Designing a minibinder against a DUF4404 family protein

The target is a DUF4404 family protein from an unclassified Streptomyces.

Target sequence: MPTHELRTSLTTLREQAADPSLSPGERAHLADLVTRLEAAAAREDHSAEDHSAEGGLLEGLNQSLARFEINHPRIGATLNSIAHSLTSMGV

Starting binder sequence: SRKEEAERLAEDFKENNPELVDDHPKNFENILGAFEEGSPEYVVKGYVEDLAIEVEKKGLPDDKETKELISKLLKILN

This is the structural model for those sequences.
């Protein structure tokens, strides 16, 4: 259930990253986040211990969320859903 | 540490380029934040490009200023 929700949210985020209103910095940042989150999702299929708390992915996601919520509320909501899914999975 | 390097860079820019920092505080927050988080160079460069776009909107296009900022950030990364 959380894994499916995560993948659905990542598909939405990838689509939102094509938004023409994004600045070059925002677009590059979201591309990096999508790459890192997709890698994390693949690791969840294979091993729970590998996403333990070097802590940086969820923390970095939450810091990025604050950055995007102000100018792009829909992207912020998608990032929040992803953060929630990761937390539910024990990340 | 990268956090300490980011703080020194922020202080250096404020001391030497106060108008640029004061006019574009969110752009500098994004640049320094991406650097502090250890983001790839293309992410940091993207946020520097955002700053260059905002500087150009003031009617003063300055690719040299953008290149100097990028070079300074890359120097710290090295």
């Amino acid at each position: 259930m959380p894994t499916h929700e995560l993948r659905t949210s990542l598909t939405t985020l990838r689509e939102q990253a094509a938004d023409p209103s994004l600045s070059p910095g925002e677009r590059a940042h979201l591309a990096d986040l999508v790459t890192r989150l997709e890698a994390a999702a693949a690791r969840e299929d294979h091993s729970a211990e590998d996403h333990s708390a070097e802590g940086g992915l969820l923390e970095g996601l939450n810091q990025s969320l604050a950055r995007f919520e102000i100018n792009h509320p829909r992207i912020g909501a998608t990032l929040n859903s992803i953060a929630h899914s990761l937390t539910s999975m024990g990340v | 540490s990268r956090k300490e390097e980011a703080e020194r860079l922020a202080e250096d820019f404020k001391e030497n380029n106060p108008e640029l920092v004061d006019d574009h505080p969110k752009n500098f927050e994004n640049i320094l934040g991406a650097f502090e988080e250890g983001s790839p160079e293309y992410v940091v460069k993207g946020y520097v490009e955002d700053l260059a776009i905002e500087v150009e909107k003031k009617g003063l296009p300055d690719d040299k200023e953008t290149k100097e900022l990028i070079s300074k950030l890359l120097k710290i990364l090295n």

All structures and effects on binding described here come from computer prediction, not from experiments.

1. Q: What does V43Q, in helix 4 of the binder, do to the starting design? A: The modelled interaction gets much weaker. Binder V43 rests against target A28, H29 and D32, whereas the glutamine variant has no reliable placement on the target. A longer, polar side chain probably fits this close contact poorly. The starting design remains the incumbent, the best design so far and the basis for the next variant.

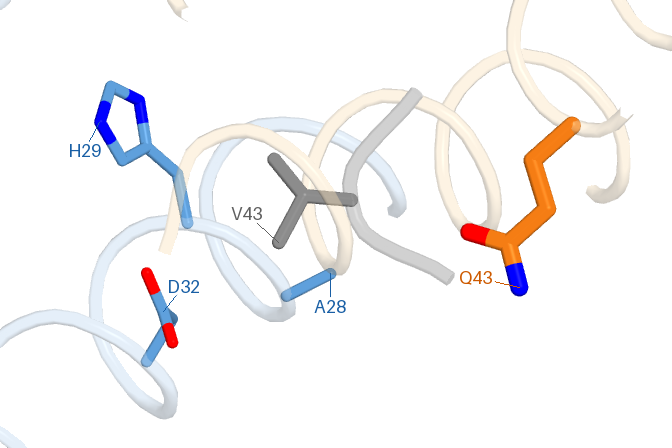
Binder V43Q is overlaid on the earlier pose, with the old side chain in gray, the new one in orange, and target A28, H29 and D32 in blue. Only one of the repeated predictions is pictured each time, with dashes for its possible hydrogen bonds; the text follows the consensus of the predictions, so the two can differ.

2. Q: How does Y47R, also in binder helix 4, fare? A: It scores far below the incumbent. The tyrosine lies against target G25 and H29 and hydrogen-bonds to H29; with arginine, the binding arrangement becomes uncertain. A flexible, charged chain seems a poor substitute for a flat ring tipped with a hydroxyl.

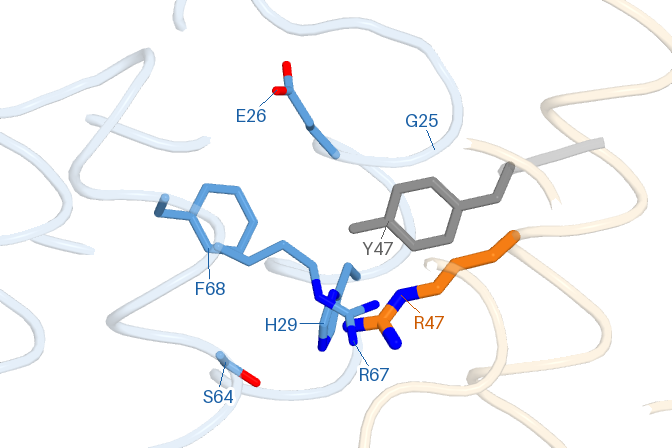
Binder Y47R is laid onto the earlier pose beside target G25, E26, H29, S64, R67 and F68.

3. Q: What happens when S39L, in a binder loop, is paired with I53M in helix 4? A: The pair is computed to be favorable and becomes the incumbent. Binder S39 has no steady partner, but L39 reaches target H29, while M53 keeps the contact that I53 makes with target P24. Extra nonpolar packing on the histidine ring may explain the gain, although neither mutation is tested alone.

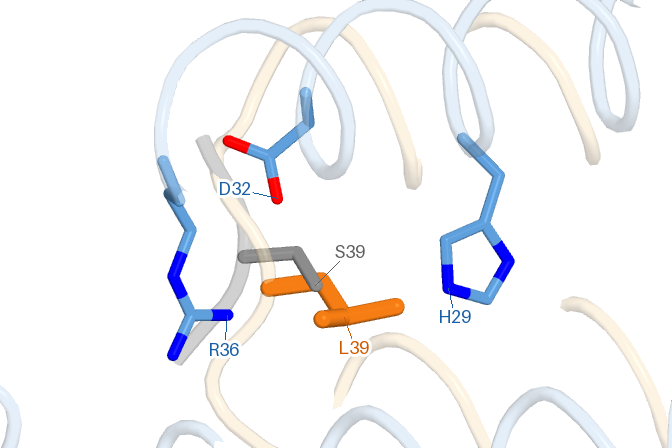
Binder S39L is shown with target H29, D32 and R36.

4. Q: What is the effect of E19K in binder helix 2? A: The variant scores about level with the incumbent and is not kept. Neither the glutamate nor the lysine holds a contact with the target, which is probably why reversing the charge matters so little.

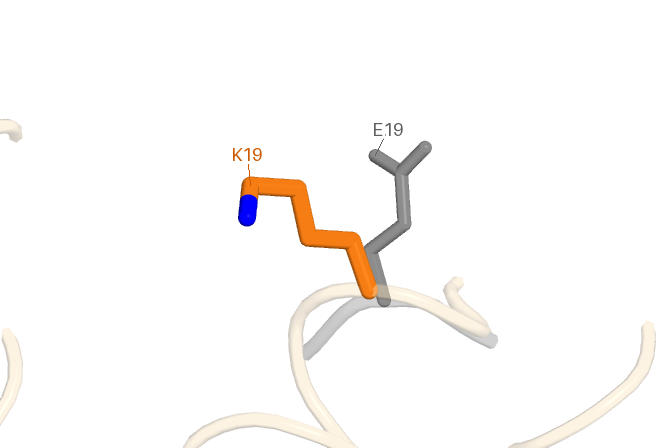
Binder E19K is shown with no target residue near enough to draw.

5. Q: How does the binder respond to L39F in the loop together with Y47R in helix 4? A: It underperforms badly in silico. In the incumbent, binder L39 and Y47 both meet target H29, and Y47 also covers target G25. The variant cannot be placed with confidence. Y47R is strongly unfavorable alone in variant 2 and could account for this result, so little can be concluded about L39F.

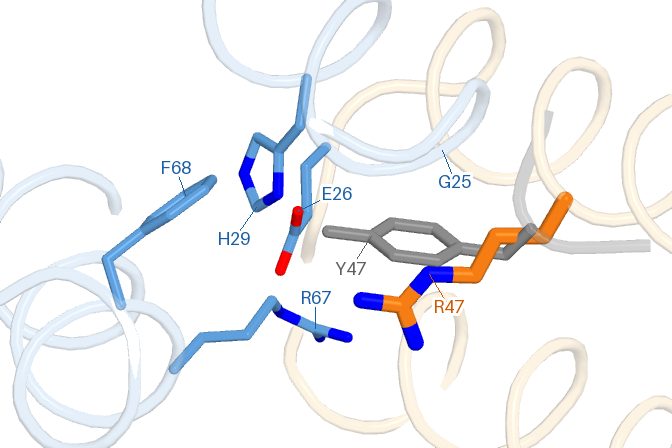
Binder Y47R is superimposed on the earlier pose near target G25, E26, H29, R67 and F68.

6. Q: What follows from P40M, in the loop before binder helix 4? A: It is predicted to destabilize the complex severely. Binder P40 sits against target D32, and with methionine no dependable pose emerges. Proline is compact and restricts the backbone, so its replacement may loosen the loop as well as crowd the contact.

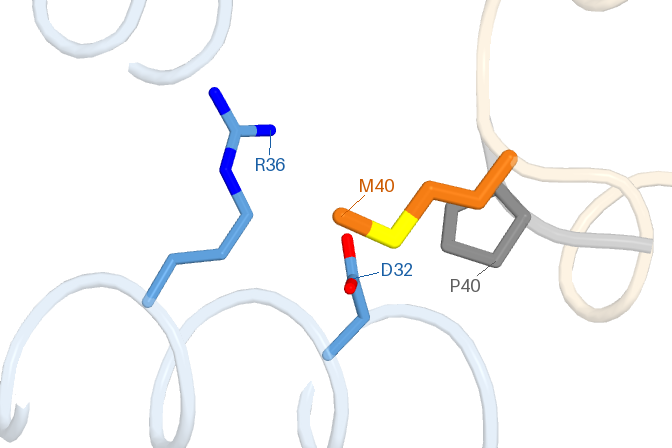
Binder P40M is laid onto the earlier pose next to target D32 and R36.

7. Q: How does V43M in binder helix 4 compare with the incumbent? A: It scores far below it. Here the valine touches target A28 and H29, while the methionine variant has no well-defined docking. Methionine is nonpolar too, but longer and unbranched, which suggests that shape matters at this position along with hydrophobicity.

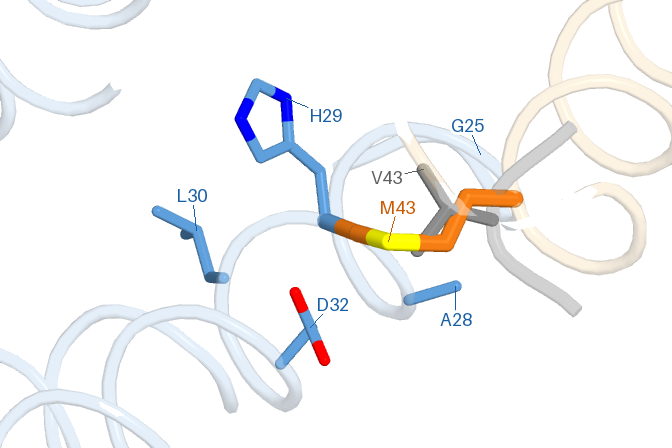
Binder V43M appears with target G25, A28, H29, L30 and D32.

8. Q: What does E37N in binder helix 3 do? A: The modelled interaction gets much stronger, and E37N joins S39L and I53M in the incumbent. Binder E37 leans on target Q63 and forms a salt bridge with target R67. The shorter, neutral asparagine only grazes Q63, and a backbone hydrogen bond from binder N30 to R67 is also lost. These contacts do not explain the gain, but they show that a modelled salt bridge is not always worth preserving.

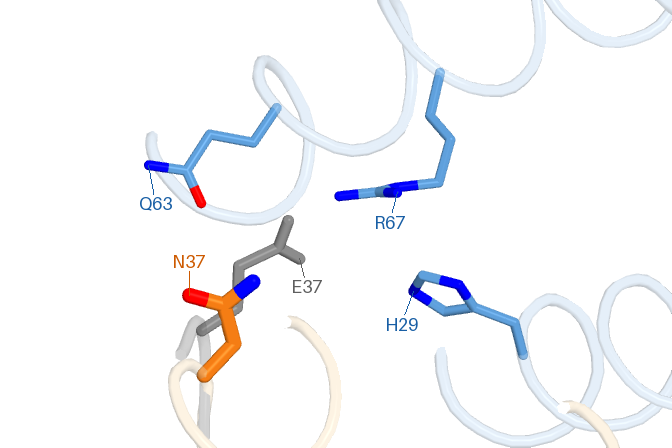
Binder E37N is shown with target H29, Q63 and R67.

9. Q: How does L20G in binder helix 2 turn out? A: Predicted binding is essentially unchanged, and the incumbent stays. Position 20 has no lasting contact with the target before or after. Glycine generally makes a helix less stable, but no such cost is evident in this comparison.

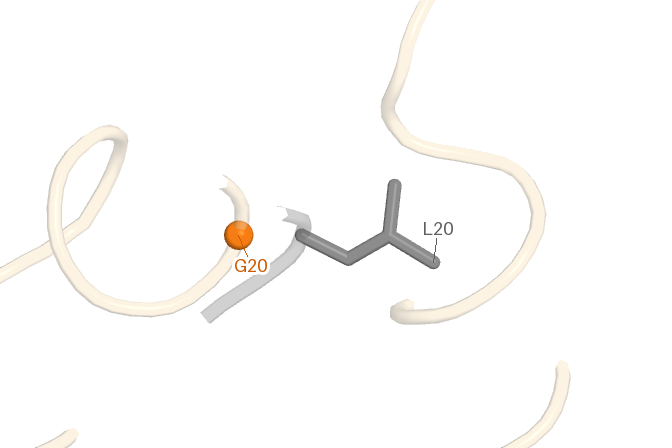
Binder L20G is shown, with the target too distant to be drawn.

10. Q: What comes of combining L9V in binder helix 1 with K26R in helix 3? A: The combination is computed to be unfavorable. Neither position engages the target steadily in either design, so the contacts offer no explanation. Valine is smaller than leucine and less suited to helices, making an effect on the binder's own fold possible, but this variant does not separate the mutations.

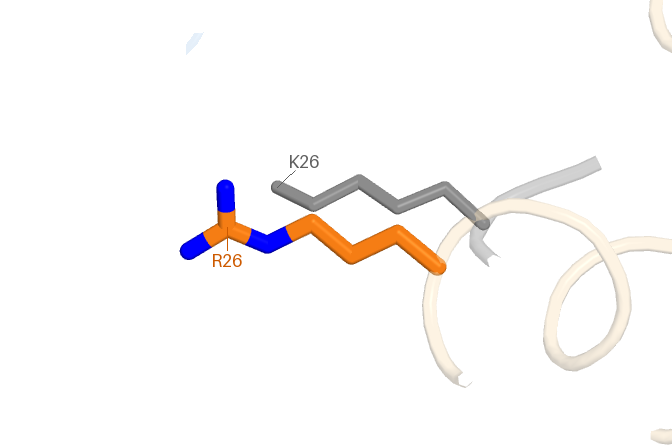
Binder K26R is shown with no target residue in drawing range.

11. Q: What happens with Y42W and E49V, both in binder helix 4? A: The variant underperforms in silico by a wide margin. Binder Y42 contacts target A28 and D32 and hydrogen-bonds to the D32 backbone, while binder E49 lies against target P24. The mutated binder has no convincing pose. Tryptophan adds bulk and lacks the hydroxyl, and valine has less reach than glamutate, so either or both could be responsible.

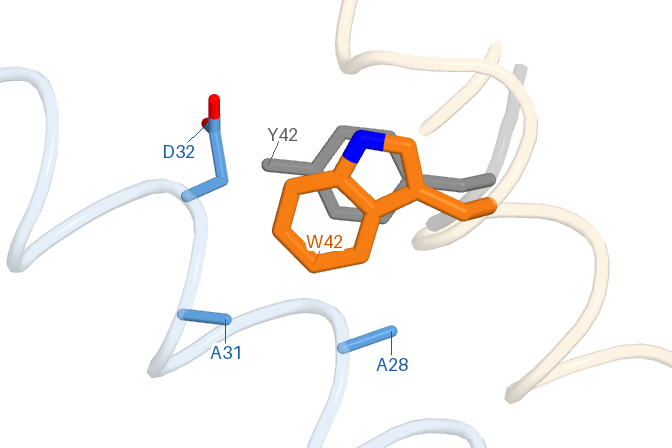
Binder Y42W is overlaid on the earlier pose with target A28, A31 and D32.

12. Q: How does K26R in binder helix 3 fare alongside N78Q at the binder's C-terminus? A: The pair is computed to be roughly neutral and is not carried forward. Binder R26 just brushes target R67, where K26 has no steady contact, and position 78 has no stable partner either way. This points toward L9V as the liability in variant 10, without proving it.

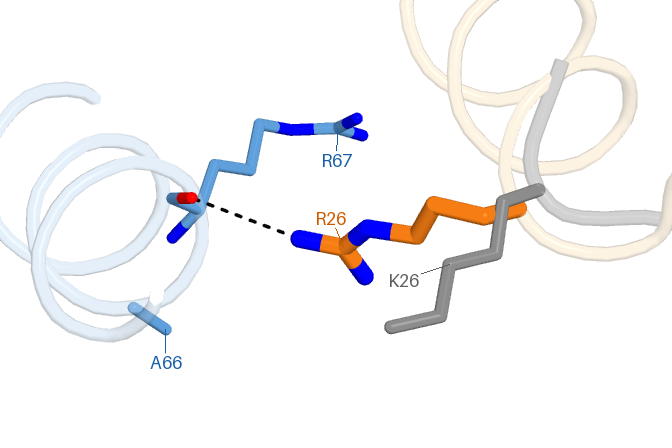
Binder K26R appears beside target A66 and R67.

13. Q: What do the neighboring mutations G46P and Y47W in binder helix 4 do? A: Together they are predicted to destabilize the complex greatly. Binder G46 makes a backbone-to-backbone hydrogen bond with target G25, and binder Y47 engages target G25 and H29. The variant's position on the target is unresolved. Proline lacks a backbone NH and tends to distort helices, while tryptophan cannot reproduce the tyrosine hydroxyl; either could upset this patch.

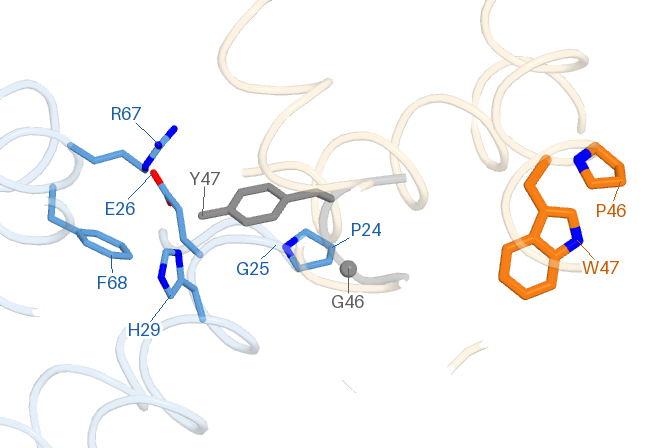
Binder G46P and Y47W are laid onto the earlier pose near target P24, G25, E26, H29, R67 and F68.

14. Q: What is the effect of G46N alone in binder helix 4? A: The modelled interaction gets far weaker. Glycine's backbone hydrogen bond to target G25 gives way to an uncertain pose. The two backbones probably approach too closely to leave room for a side chain, a reading that also fits the proline in variant 13.

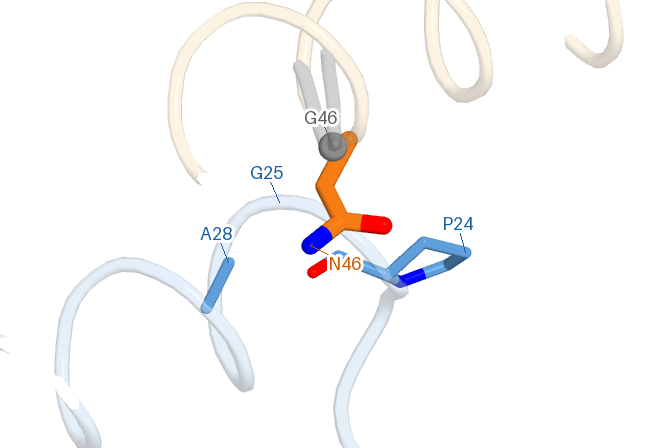
Binder G46N is superimposed on the earlier pose with target P24, G25 and A28.

15. Q: How does V43A in binder helix 4 perform? A: It is computed to be strongly unfavorable. Valine fits among target A28, H29 and D32, and the alanine variant yields no trustworthy arrangement. A lone methyl group probably leaves this space underfilled.

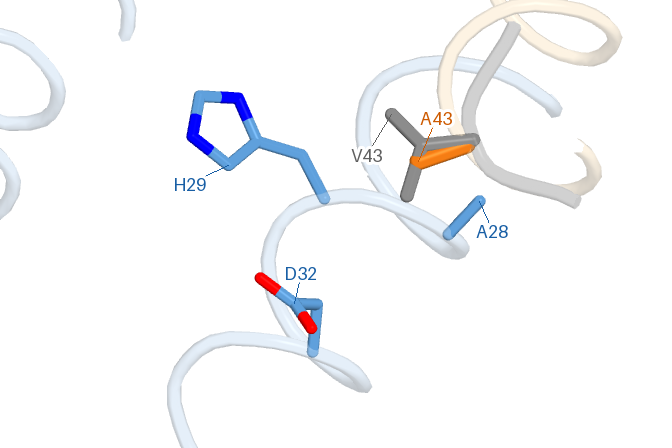
Binder V43A is shown with target A28, H29 and D32.

16. Q: What does V43L do at the same binder position? A: This variant scores far below the incumbent. Valine's packing against target A28, H29 and D32 has no reliable counterpart with leucine, although the side chain is only one carbon larger. Taken with glutamine, methionine and alanine, the result suggests that the site selects for valine's size and its branching close to the backbone.

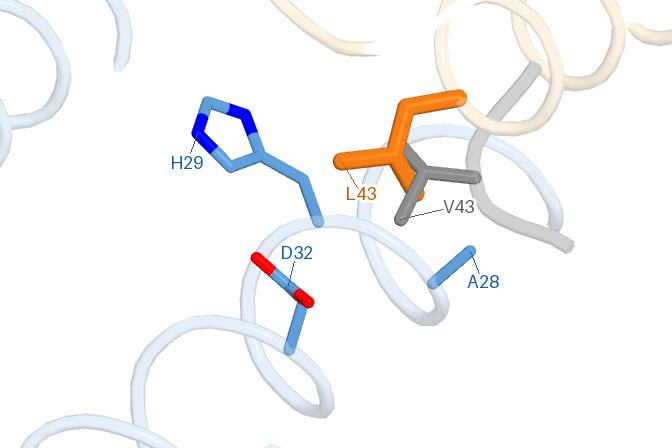
Binder V43L appears among target A28, H29 and D32.

17. Q: What happens with Y47F in binder helix 4? A: It underperforms heavily in silico. Phenylalanine still lies against target G25 and H29, but the hydrogen bond to H29 is gone, and binder L39 loses its contact with that histidine too. Since the mutation removes only the hydroxyl, that group appears important, perhaps because it holds H29 where neighboring binder residues can pack around it.

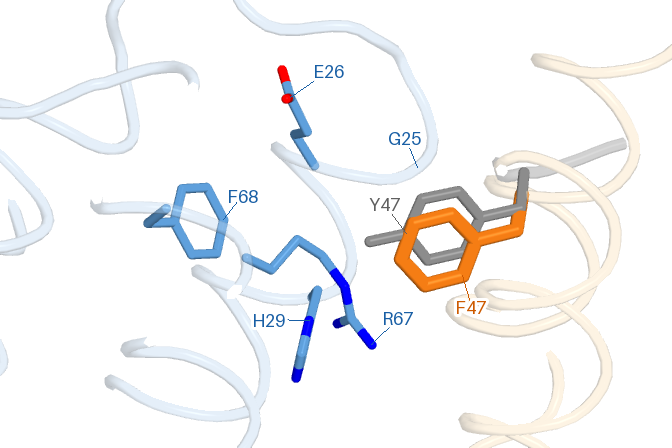
Binder Y47F is shown with target G25, E26, H29, R67 and F68.

18. Q: How do Y47W and D50N in binder helix 4 fare together? A: They are predicted to destabilize the complex sharply, and the incumbent stands. Binder Y47 hydrogen-bonds to target H29, and binder D50 to target S23 and the backbone of target G25; the variant has no credible docking. Asparagine removes a negative charge that probably suits the exposed NH groups at the start of the target helix. The tyrosine is lost as well, however, so the share due to D50N is unknown.

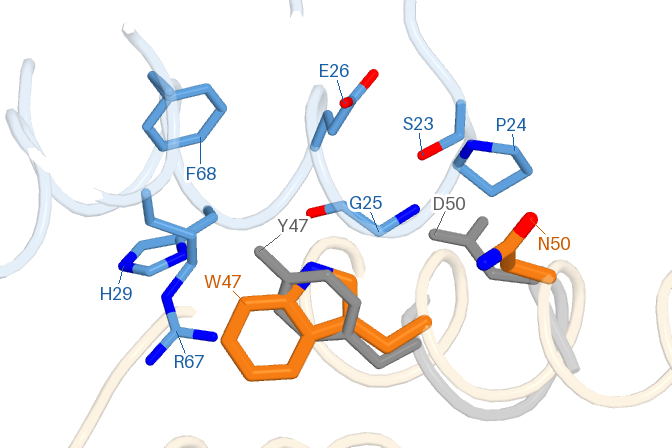
Binder Y47W and D50N are overlaid on the earlier pose with target S23, P24, G25, E26, H29, R67 and F68.

The best design overall is variant 8, which carries E37N, S39L and I53M. It scores far above the starting design in silico, and its interface is predicted with confidence.

Final binder sequence: SRKEEAERLAEDFKENNPELVDDHPKNFENILGAFENGLPEYVVKGYVEDLAMEVEKKGLPDDKETKELISKLLKILN

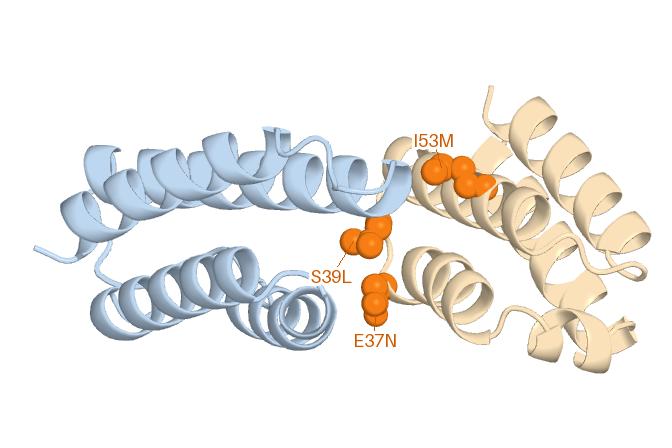
The whole final complex is shown with the target in pale blue, the binder in pale orange, and the side chains that differ from the start as orange spheres.

The predictions favor a binder whose helix 4 fits closely against the target from S23 to D32. The clearest preferences are for binder V43, G46 and Y47: a compact, branched side chain against target A28, H29 and D32, a glycine whose backbone can meet target G25, and an aromatic ring with a hydroxyl for target H29. Proline is also preferred over methionine at binder position 40, beside target D32.

Around this core, binder Y42 offers a ring and a hydrogen bond to target D32, binder D50 accepts hydrogen bonds from target S23 and G25, and binder E49 rests on target P24. These residues are changed only in pairs, so their individual importance is less certain. The same caution applies to the favored nonpolar pair, binder L39 on target H29 and binder M53 on target P24. Near target Q63 and R67, the predictions strongly prefer asparagine to glutamate at binder position 37, and binder N30 has a hydrogen bond to R67 in the final model.

The changes to avoid in the binder, according to the predictions, are lengthening or shrinking V43, adding a side chain at G46, and removing the ring or hydroxyl of Y47. The mutations tried away from the interface bring no computed benefit. The predicted gains come from the edges of the interface, with its closely fitted core left intact.